Designing a minibinder against a DUF1854 domain-containing protein

The starting design, a helical binder of 75 residues, rests mainly by its first helix on a DUF1854 domain-containing protein from Planctomycetota.

Target: MTQATNGSTGLSLAKVPNVRSENGAWLFELSLDAWGHVQLVDAAGVTYSNINIIPLFPLTAPERGISILDQEFEELLCIDSLSELSEQASGLLKQELKLREFIPVIQRVISVSGKTEPCEWLVETNHGVTSFVLNAEEDVHRVSNQAVNILDANGMRFRVEDLSALDRRSRAFIEWYV

Starting binder: PSEEERKRIRLELFVKDLEYFLKVINSPEANELLEKIKKNPTIETAEEVLEEVVKKIPKKKFEAQLRLFQLALIR

Predicted starting complex, target first:
């Protein structure tokens, strides 16, 4: 029997995983193993276990610029946007990114500059006091009975996790929009 | 998108993240660095600003975010 030479098995020196089709489309599968760790299987059937999913811009653009690293922290691929992926892969990555999501949680609304948009909001968050510009009413929306998301003019996201936990003045500012 | 356009977009995203971080810190040192990157948002300036952040704003609670900035620069 002839010994099979596997040119794709130089894993310690593997510099280009087989994750692209000839047309440039992404060709890989993501899954969770029995321990909840993420696995990637490339187009040649090579499995990379315990991969790391790193949002490069976690503060303002968490779904753009996602680096996928092997267990040695060498980059396997970098995705420009989740929209490039199948629903299966995108859904799995969204779940993993949600666990690492960095969104300032509003604890108090200190002031709002005016009644009409664009207006500047000064807020106390779990990361400190900061301000943002709200461009339009539709950038404030309820995501559950007590939770609200706000998108600022620069694309930064702010969250109220529990409207009932806010003081009355802060709640009044938020509830005016939802 | 071309490779040059992809690099430009990623620089924009990186600068926005770095500006946000510096605004949240809101110290005299952070505000000076914020003005520096806003004035000249190039990869070279971003590298300089990040290097200064590591030196001047060495808080243990920011170590994870600073590591992410460093990873983002190497793409």
């Amino acid at each position: 029997m002839t010994q099979a030479t596997n040119g794709s098995t130089g894993l310690s020196l593997a510099k280009v995983p087989n994750v692209r089709s000839e047309n440039g489309a992404w060709l890989f599968e993501l899954s969770l193993d029995a321990w909840g760790h993420v696995q990637l299987v490339d187009a040649a059937g090579v499995t990379y276990s315990n991969i790391n999913i790193i949002p490069l811009f976690p503060l303002t653009a968490p779904e753009r610029g996602i680096s996928i690293l092997d267990q040695e922290f060498e980059e396997l691929l970098c995705i420009d946007s989740l929209s490039e992926l199948s629903e299966q892969a995108s859904g799995l990555l969204k779940q993993e990114l949600k666990l690492r999501e960095f969104i300032p949680v509003i604890q108090r609304v200190i002031s709002v500059s005016g009644k009409t948009e664009p207006c500047e909001w000064l807020v106390e968050t779990n990361h400190g006091v900061t301000s943002f510009v709200l461009n339009a009413e539709e950038d404030v929306h309820r995501v559950s009975n007590q939770a609200v998301n706000i998108l600022d003019a620069n694309g930064m996201r702010f969250r109220v996790e529990d409207l009932s936990a806010l003081d009355r003045r802060s709640r009044a500012f938020i509830e005016w929009y939802v | 998108p071309s490779e040059e356009e992809r690099k430009r977009i990623r620089l924009e995203l990186f600068v926005k993240d770095l500006e946000y971080f510096l605004k949240v810190i809101n110290s005299p040192e952070a505000n000076e660095l914020l003005e520096k990157i806003k004035k000249n948002p190039t990869i070279e300036t971003a590298e300089e600003v990040l290097e200064e952040v590591v030196k001047k704003i060495p808080k243990k609670k920011f170590e994870a975010q600073l590591r992410l900035f460093q990873l983002a620069l190497i793409r």

Binder helix 1 runs along the target loop carrying Phe57, Leu59 and Thr60, reaching target Asp80 at one end and His127 at the other. Helix 4 meets the same loop at Leu56 and Leu59. Every structure and effect on binding here comes from computation, not experiment. Each trial alters the incumbent, the best design so far.

1. Problem. Val24, in binder helix 1, touches target His127. Is the binder worse after Val24→Met? Solution. No, it is predicted to bind better, and the variant becomes the incumbent. Met24 makes no steady contact with the target, so the contacts leave the gain unexplained.

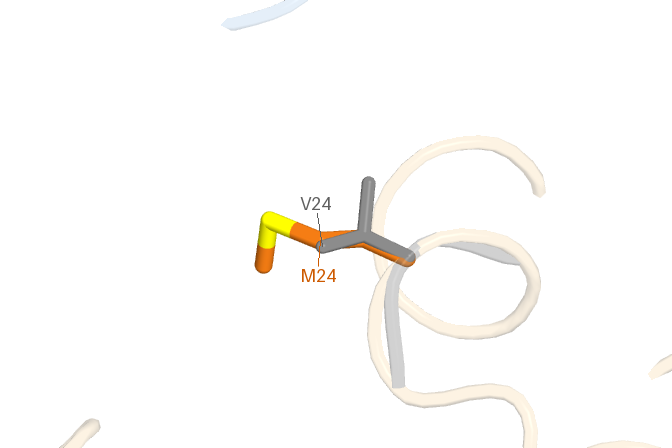
Val24→Met, with no target residue near enough to draw; close-ups show old side chains in gray, new ones in orange and target residues in blue. Only one of the repeated predictions is pictured each time, with dashes for its possible hydrogen bonds; the text goes by what most predictions agree on, which may be fewer bonds.

2. Problem. Binder Leu13 lies against target Phe57 and Arg64. Binder Asp17 touches target Phe57 and Leu59 and hydrogen-bonds to the Leu59 and Thr60 backbone and to Thr60 itself. Binder Lys61, in a loop, has no steady partner. What does Leu13→Phe/Asp17→Asn/Lys61→Arg do to affinity? Solution. It sharply lowers predicted affinity, and no reliable placement emerges. Losing the aspartate's charge may weaken its hydrogen bonds, but no single substitution can be blamed.

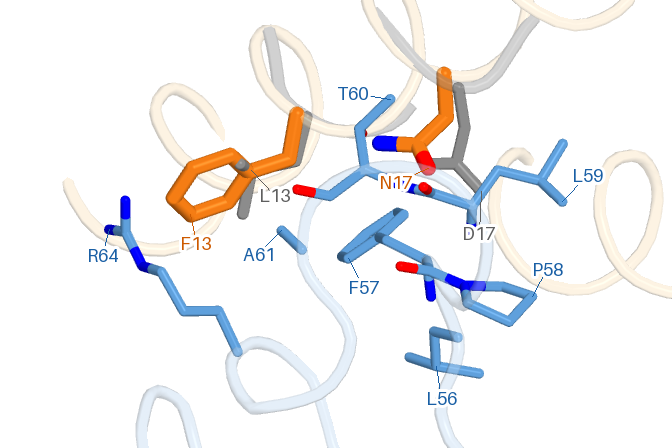
Asp17→Asn and Leu13→Phe beside target residues Leu56 through Ala61 and Arg64.

3. Problem. Binder Asp17 holds the target loop as before, Leu68 in helix 4 touches target Leu56 and Pro58, and binder Arg75 touches target Leu56 and forms a salt bridge with target Glu75. After Asp17→Leu/Leu68→Trp/Arg75→Lys, is binding more or less avid? Solution. Far less avid, the prediction suggests, again without a trustworthy pose. Leucine's side chain cannot hydrogen-bond, a plausible cause, though the other substitutions may contribute.

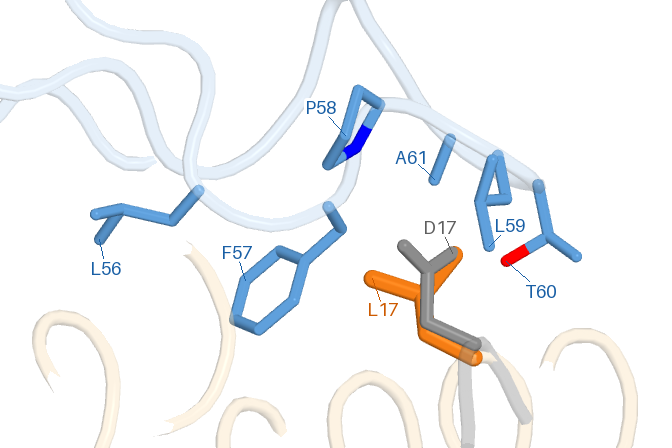
Asp17→Leu beside target residues Leu56 through Ala61.

4. Problem. Binder Leu68 rests on target Leu56 and Pro58. Is Leu68→Tyr alone positive, negative or null for affinity? Solution. Negative, as modelled. Tyr68 keeps target Pro58 but trades Leu56 for Ile54 and Pro55, and the binder shifts. The larger ring may fit poorly among its present neighbours.

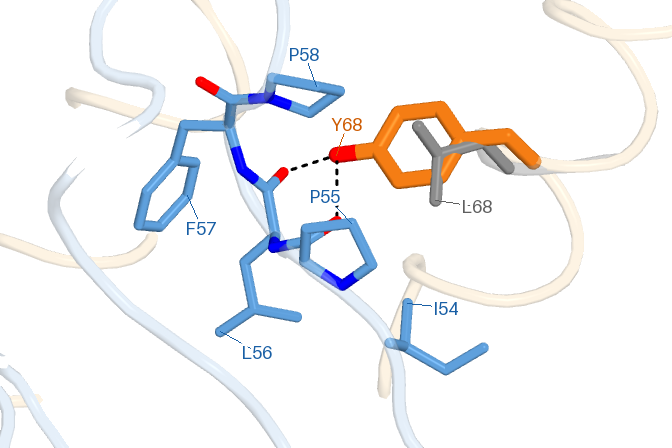
Leu68→Tyr beside target residues Ile54 through Pro58.

5. Problem. Binder Leu13 sits against target Phe57 and Arg64. Does the Leu13→Tyr variant bind more tightly than the incumbent? Solution. No, it is expected to bind less tightly. Tyr13 keeps both partners, adds target Ala61 and hydrogen-bonds to Arg64, while new contacts appear elsewhere. These additions do not explain the decline: more contact need not mean a better fit.

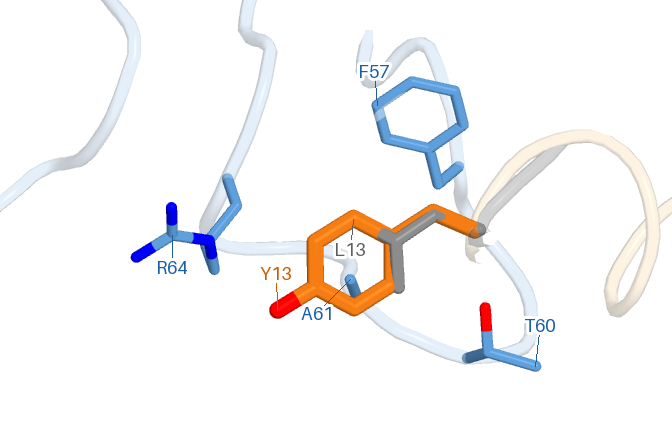
Leu13→Tyr with target Phe57, Thr60, Ala61 and Arg64.

6. Problem. Arg6, early in binder helix 1, forms a salt bridge with target Asp80. Is binding lost with Arg6→Trp? Solution. Yes, predicted binding declines steeply. Trp6 turns to target Leu11, Leu13 and Lys15, hydrogen-bonding to the Leu11 backbone. The pose shifts, binder Arg10 swaps target Asp80 for Glu75, and binder Phe14 leaves target Phe57. The original charge pair probably helps align the helix.

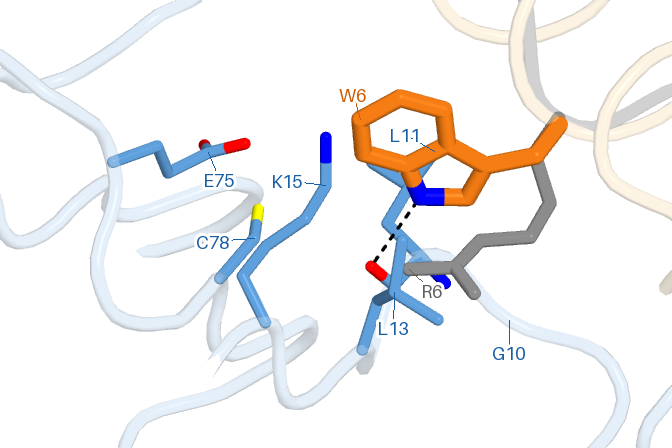
Arg6→Trp near target Leu11, Leu13, Lys15 and Glu75.

7. Problem. Binder Phe21, in helix 1, only grazes target Leu59. In helix 4, Gln65 touches that leucine and Leu68 touches target Leu56 and Pro58. Is the binder worse after Phe21→Ile/Gln65→Val/Leu68→Tyr? Solution. No, it is computed to bind better, and all three substitutions enter the incumbent. Ile21 packs against target Leu59, Val65 against Pro58, and Tyr68 against Ile54, Pro55 and Arg100. Binder Tyr20 leaves target Leu59 but gains hydrogen bonds to Asp152 and Asn154. Tyr68 alone was unfavourable, so context matters. The smaller, nonpolar side chains may suit this hydrophobic loop and let the ring settle, though individual credit cannot be assigned.

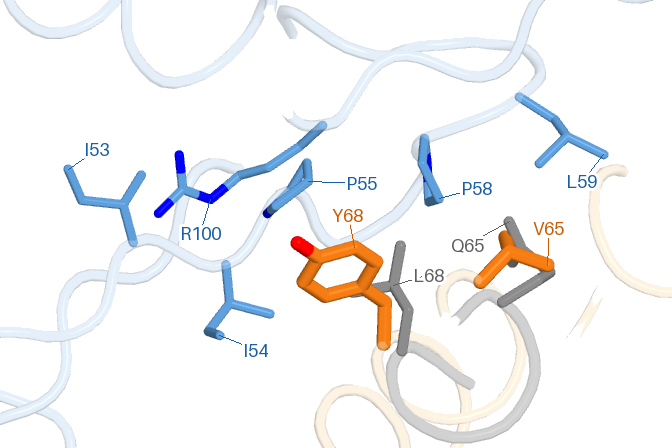
Leu68→Tyr and Gln65→Val with target Ile54, Pro55, Pro58, Leu59 and Arg100.

8. Problem. Binder Leu13 now touches just target Phe57. What does Leu13→Tyr do to affinity in this setting? Solution. It lowers predicted affinity again. Tyr13 meets the same phenylalanine and gains no partner. The contacts offer no cause, but both backgrounds favour the compact leucine.

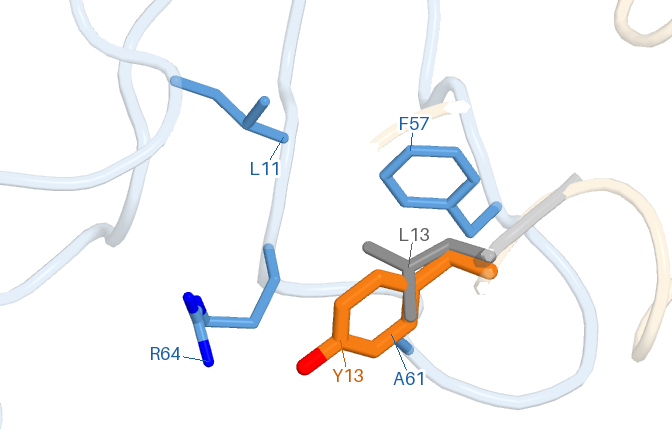
Leu13→Tyr with target Leu11, Phe57, Ala61 and Arg64.

9. Problem. Binder Lys61 now reaches from its loop to target His127. After Lys61→Arg, is binding more or less avid? Solution. Less avid, according to the model. Arg61 keeps target His127 and hydrogen-bonds to the Asn126 backbone, but binder Lys16 loses target Asn154 and binder Val65 loses target Pro58. The new bond may come at the expense of packing elsewhere.

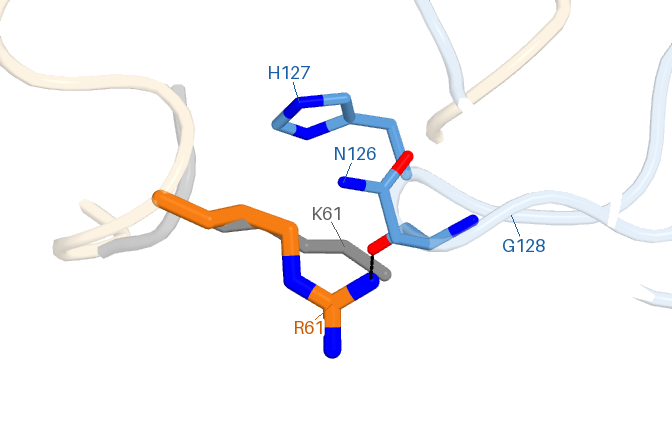
Lys61→Arg beside target Asn126, His127 and Gly128.

10. Problem. Leu66, in binder helix 4, has no steady target contact. Is Leu66→Phe positive, negative or null for affinity? Solution. Strongly negative, by prediction. Phe66 also stays off the target, yet binder Met24 loses a contact it had acquired with target His127, and binder Val65 leaves target Pro58. Perhaps the ring disturbs packing between the binder's own helices.

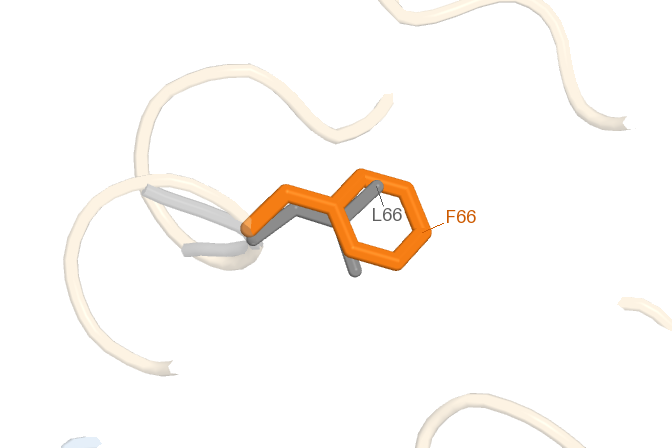
Leu66→Phe, with no target residue within drawing range.

11. Problem. Lys38, in binder helix 2, likewise lacks a steady target partner. Does the Lys38→Arg variant bind more tightly than the incumbent? Solution. Yes, it is predicted to bind more tightly, and it becomes the incumbent. Arg38 stays clear of the target, while binder Val65 moves from target Pro58 to Leu59 and binder Met24 leaves target His127. The effect is presumably indirect, and the contacts do not account for it.

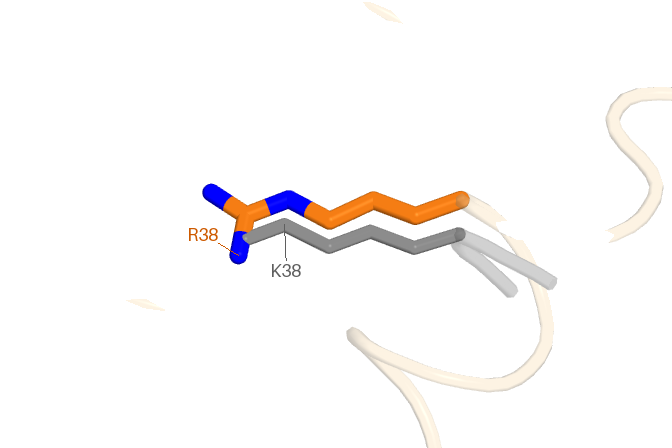
Lys38→Arg, with no target residue close enough to show.

12. Problem. Binder Arg6 lies against target Asp80 in a salt bridge. Is binding lost with Arg6→Asn? Solution. Yes, modelled binding declines. Asn6 finds no steady partner, and the binder adopts a different pose. A short, neutral side chain apparently cannot replace the arginine's hold.

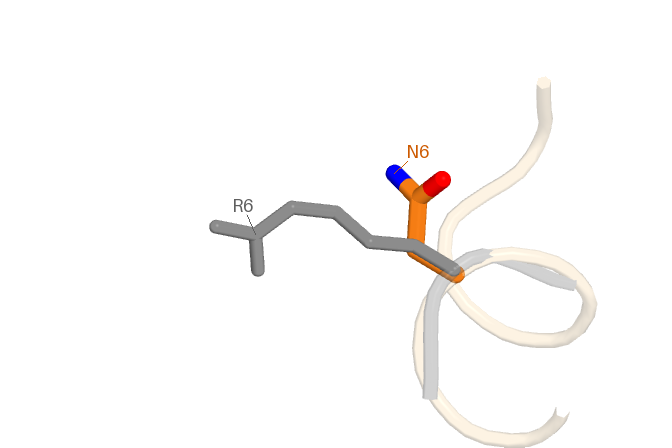
Arg6→Asn, with no target residue near enough to appear.

13. Problem. Binder Asp17 touches target Phe57 and Leu59 and hydrogen-bonds to Leu59 and Thr60. Is the binder worse after Asp17→Glu? Solution. Yes, it is expected to bind far worse. Glu17 preserves those bonds and adds target Pro58, but the pose shifts. Binder Arg10 loses target Phe57, and binder Lys16 and Tyr20 lose their contact and hydrogen bond, respectively, with target Asn154. The extra methylene probably displaces the helix to keep the carboxylate in position.

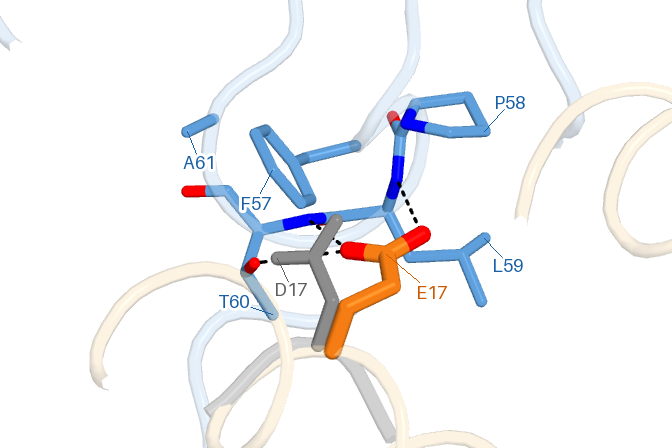
Asp17→Glu against target residues Phe57 through Ala61.

14. Problem. Tyr20, in binder helix 1, covers target Leu59, Thr60, Asn154 and Met156 and hydrogen-bonds to Asp152 and Asn154. What does Tyr20→Ile do to affinity? Solution. It greatly lowers computed affinity. Ile20 retains only target Leu59, the binder shifts, and its Arg6 loses the salt bridge to target Asp80. Isoleucine likely lacks both the reach and the hydroxyl that this partly polar site rewards.

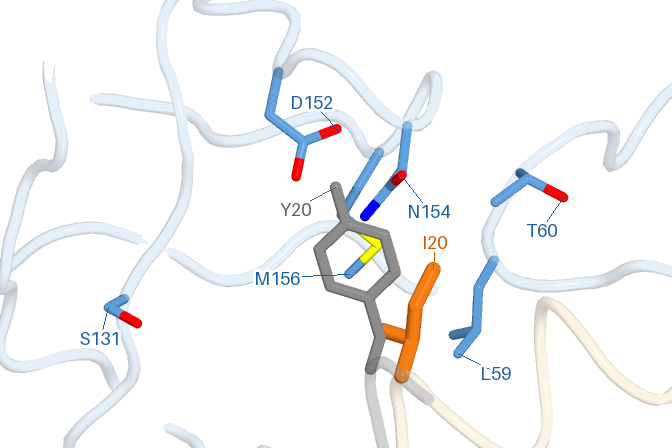
Tyr20→Ile with target Leu59, Thr60, Asp152, Asn154 and Met156.

15. Problem. Binder Arg6 pairs with target Asp80. After Arg6→Lys, is binding more or less avid? Solution. Much less avid, the computation suggests. Lys6 merely brushes target Gly10, while binder Leu13 loses target Arg64 and binder Tyr68 loses target Arg100. Charge alone seems insufficient: as tryptophan and asparagine also fall short, arginine's length and broad guanidinium group probably matter.

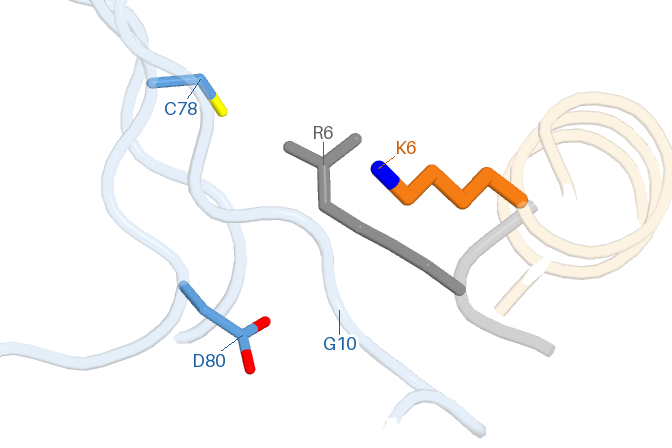
Arg6→Lys with target Gly10, Cys78 and Asp80.

16. Problem. Binder Tyr68 spans target Ile54, Pro55, Pro58 and Arg100. Is Tyr68→Ala positive, negative or null for affinity? Solution. Negative, in the prediction. Ala68 touches only target Leu56 and Pro58, and binder Lys61 and Phe62 lose target His127. With its present neighbours, the ring seems to fill a surface that a methyl group cannot.

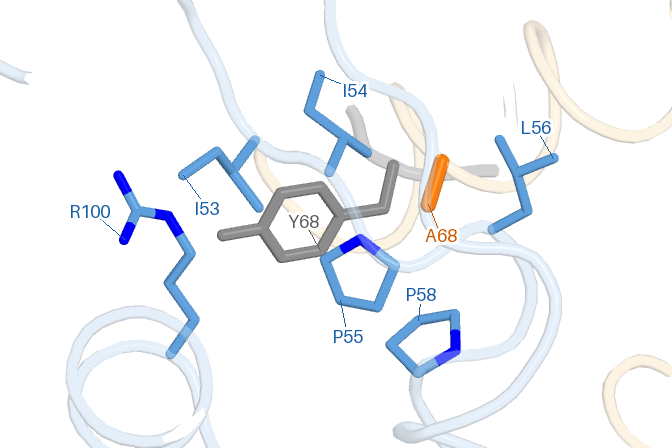
Tyr68→Ala with target Ile54, Pro55, Leu56, Pro58 and Arg100.

The best design comes from trial 11 and carries Phe21→Ile/Val24→Met/Lys38→Arg/Gln65→Val/Leu68→Tyr. It is predicted to bind far better than the starting design, with a confidently modelled interface.

Final binder: PSEEERKRIRLELFVKDLEYILKMINSPEANELLEKIRKNPTIETAEEVLEEVVKKIPKKKFEAVLRYFQLALIR

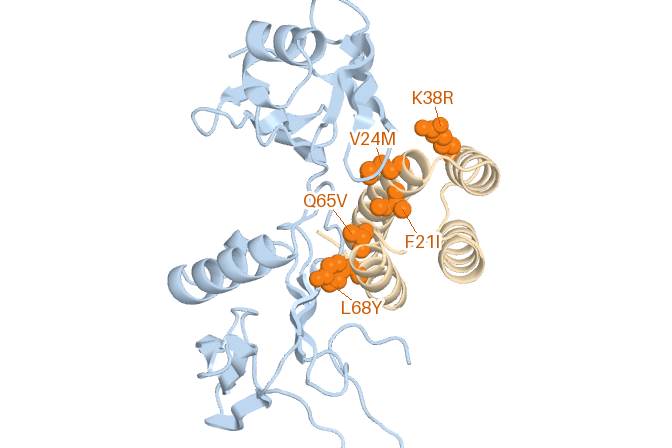
The final complex, with the target pale blue, the binder pale orange and side chains that differ from the start as orange spheres.

For this target, the predictions favour three anchors on binder helix 1: Arg6 for the salt bridge to target Asp80, the short Asp17 for hydrogen bonds to target Leu59 and Thr60, and Tyr20 for ring packing and hydrogen bonds to target Asp152 and Asn154. They favour nonpolar cover for the target loop, with binder Leu13 on Phe57 and binder Ile21 and Val65 on Leu59. Binder Tyr68, over target Ile54, Pro55, Pro58 and Arg100, is favoured in company with Ile21 and Val65. Binder Met24, finally resting on target Phe102 and Thr130, and Arg38 help for less evident reasons. The predictions advise against larger aromatic residues at binder positions 13 and 66, arginine at 61, alanine at 68, and replacing the anchors, even with such close relatives as lysine for Arg6 or glutamate for Asp17.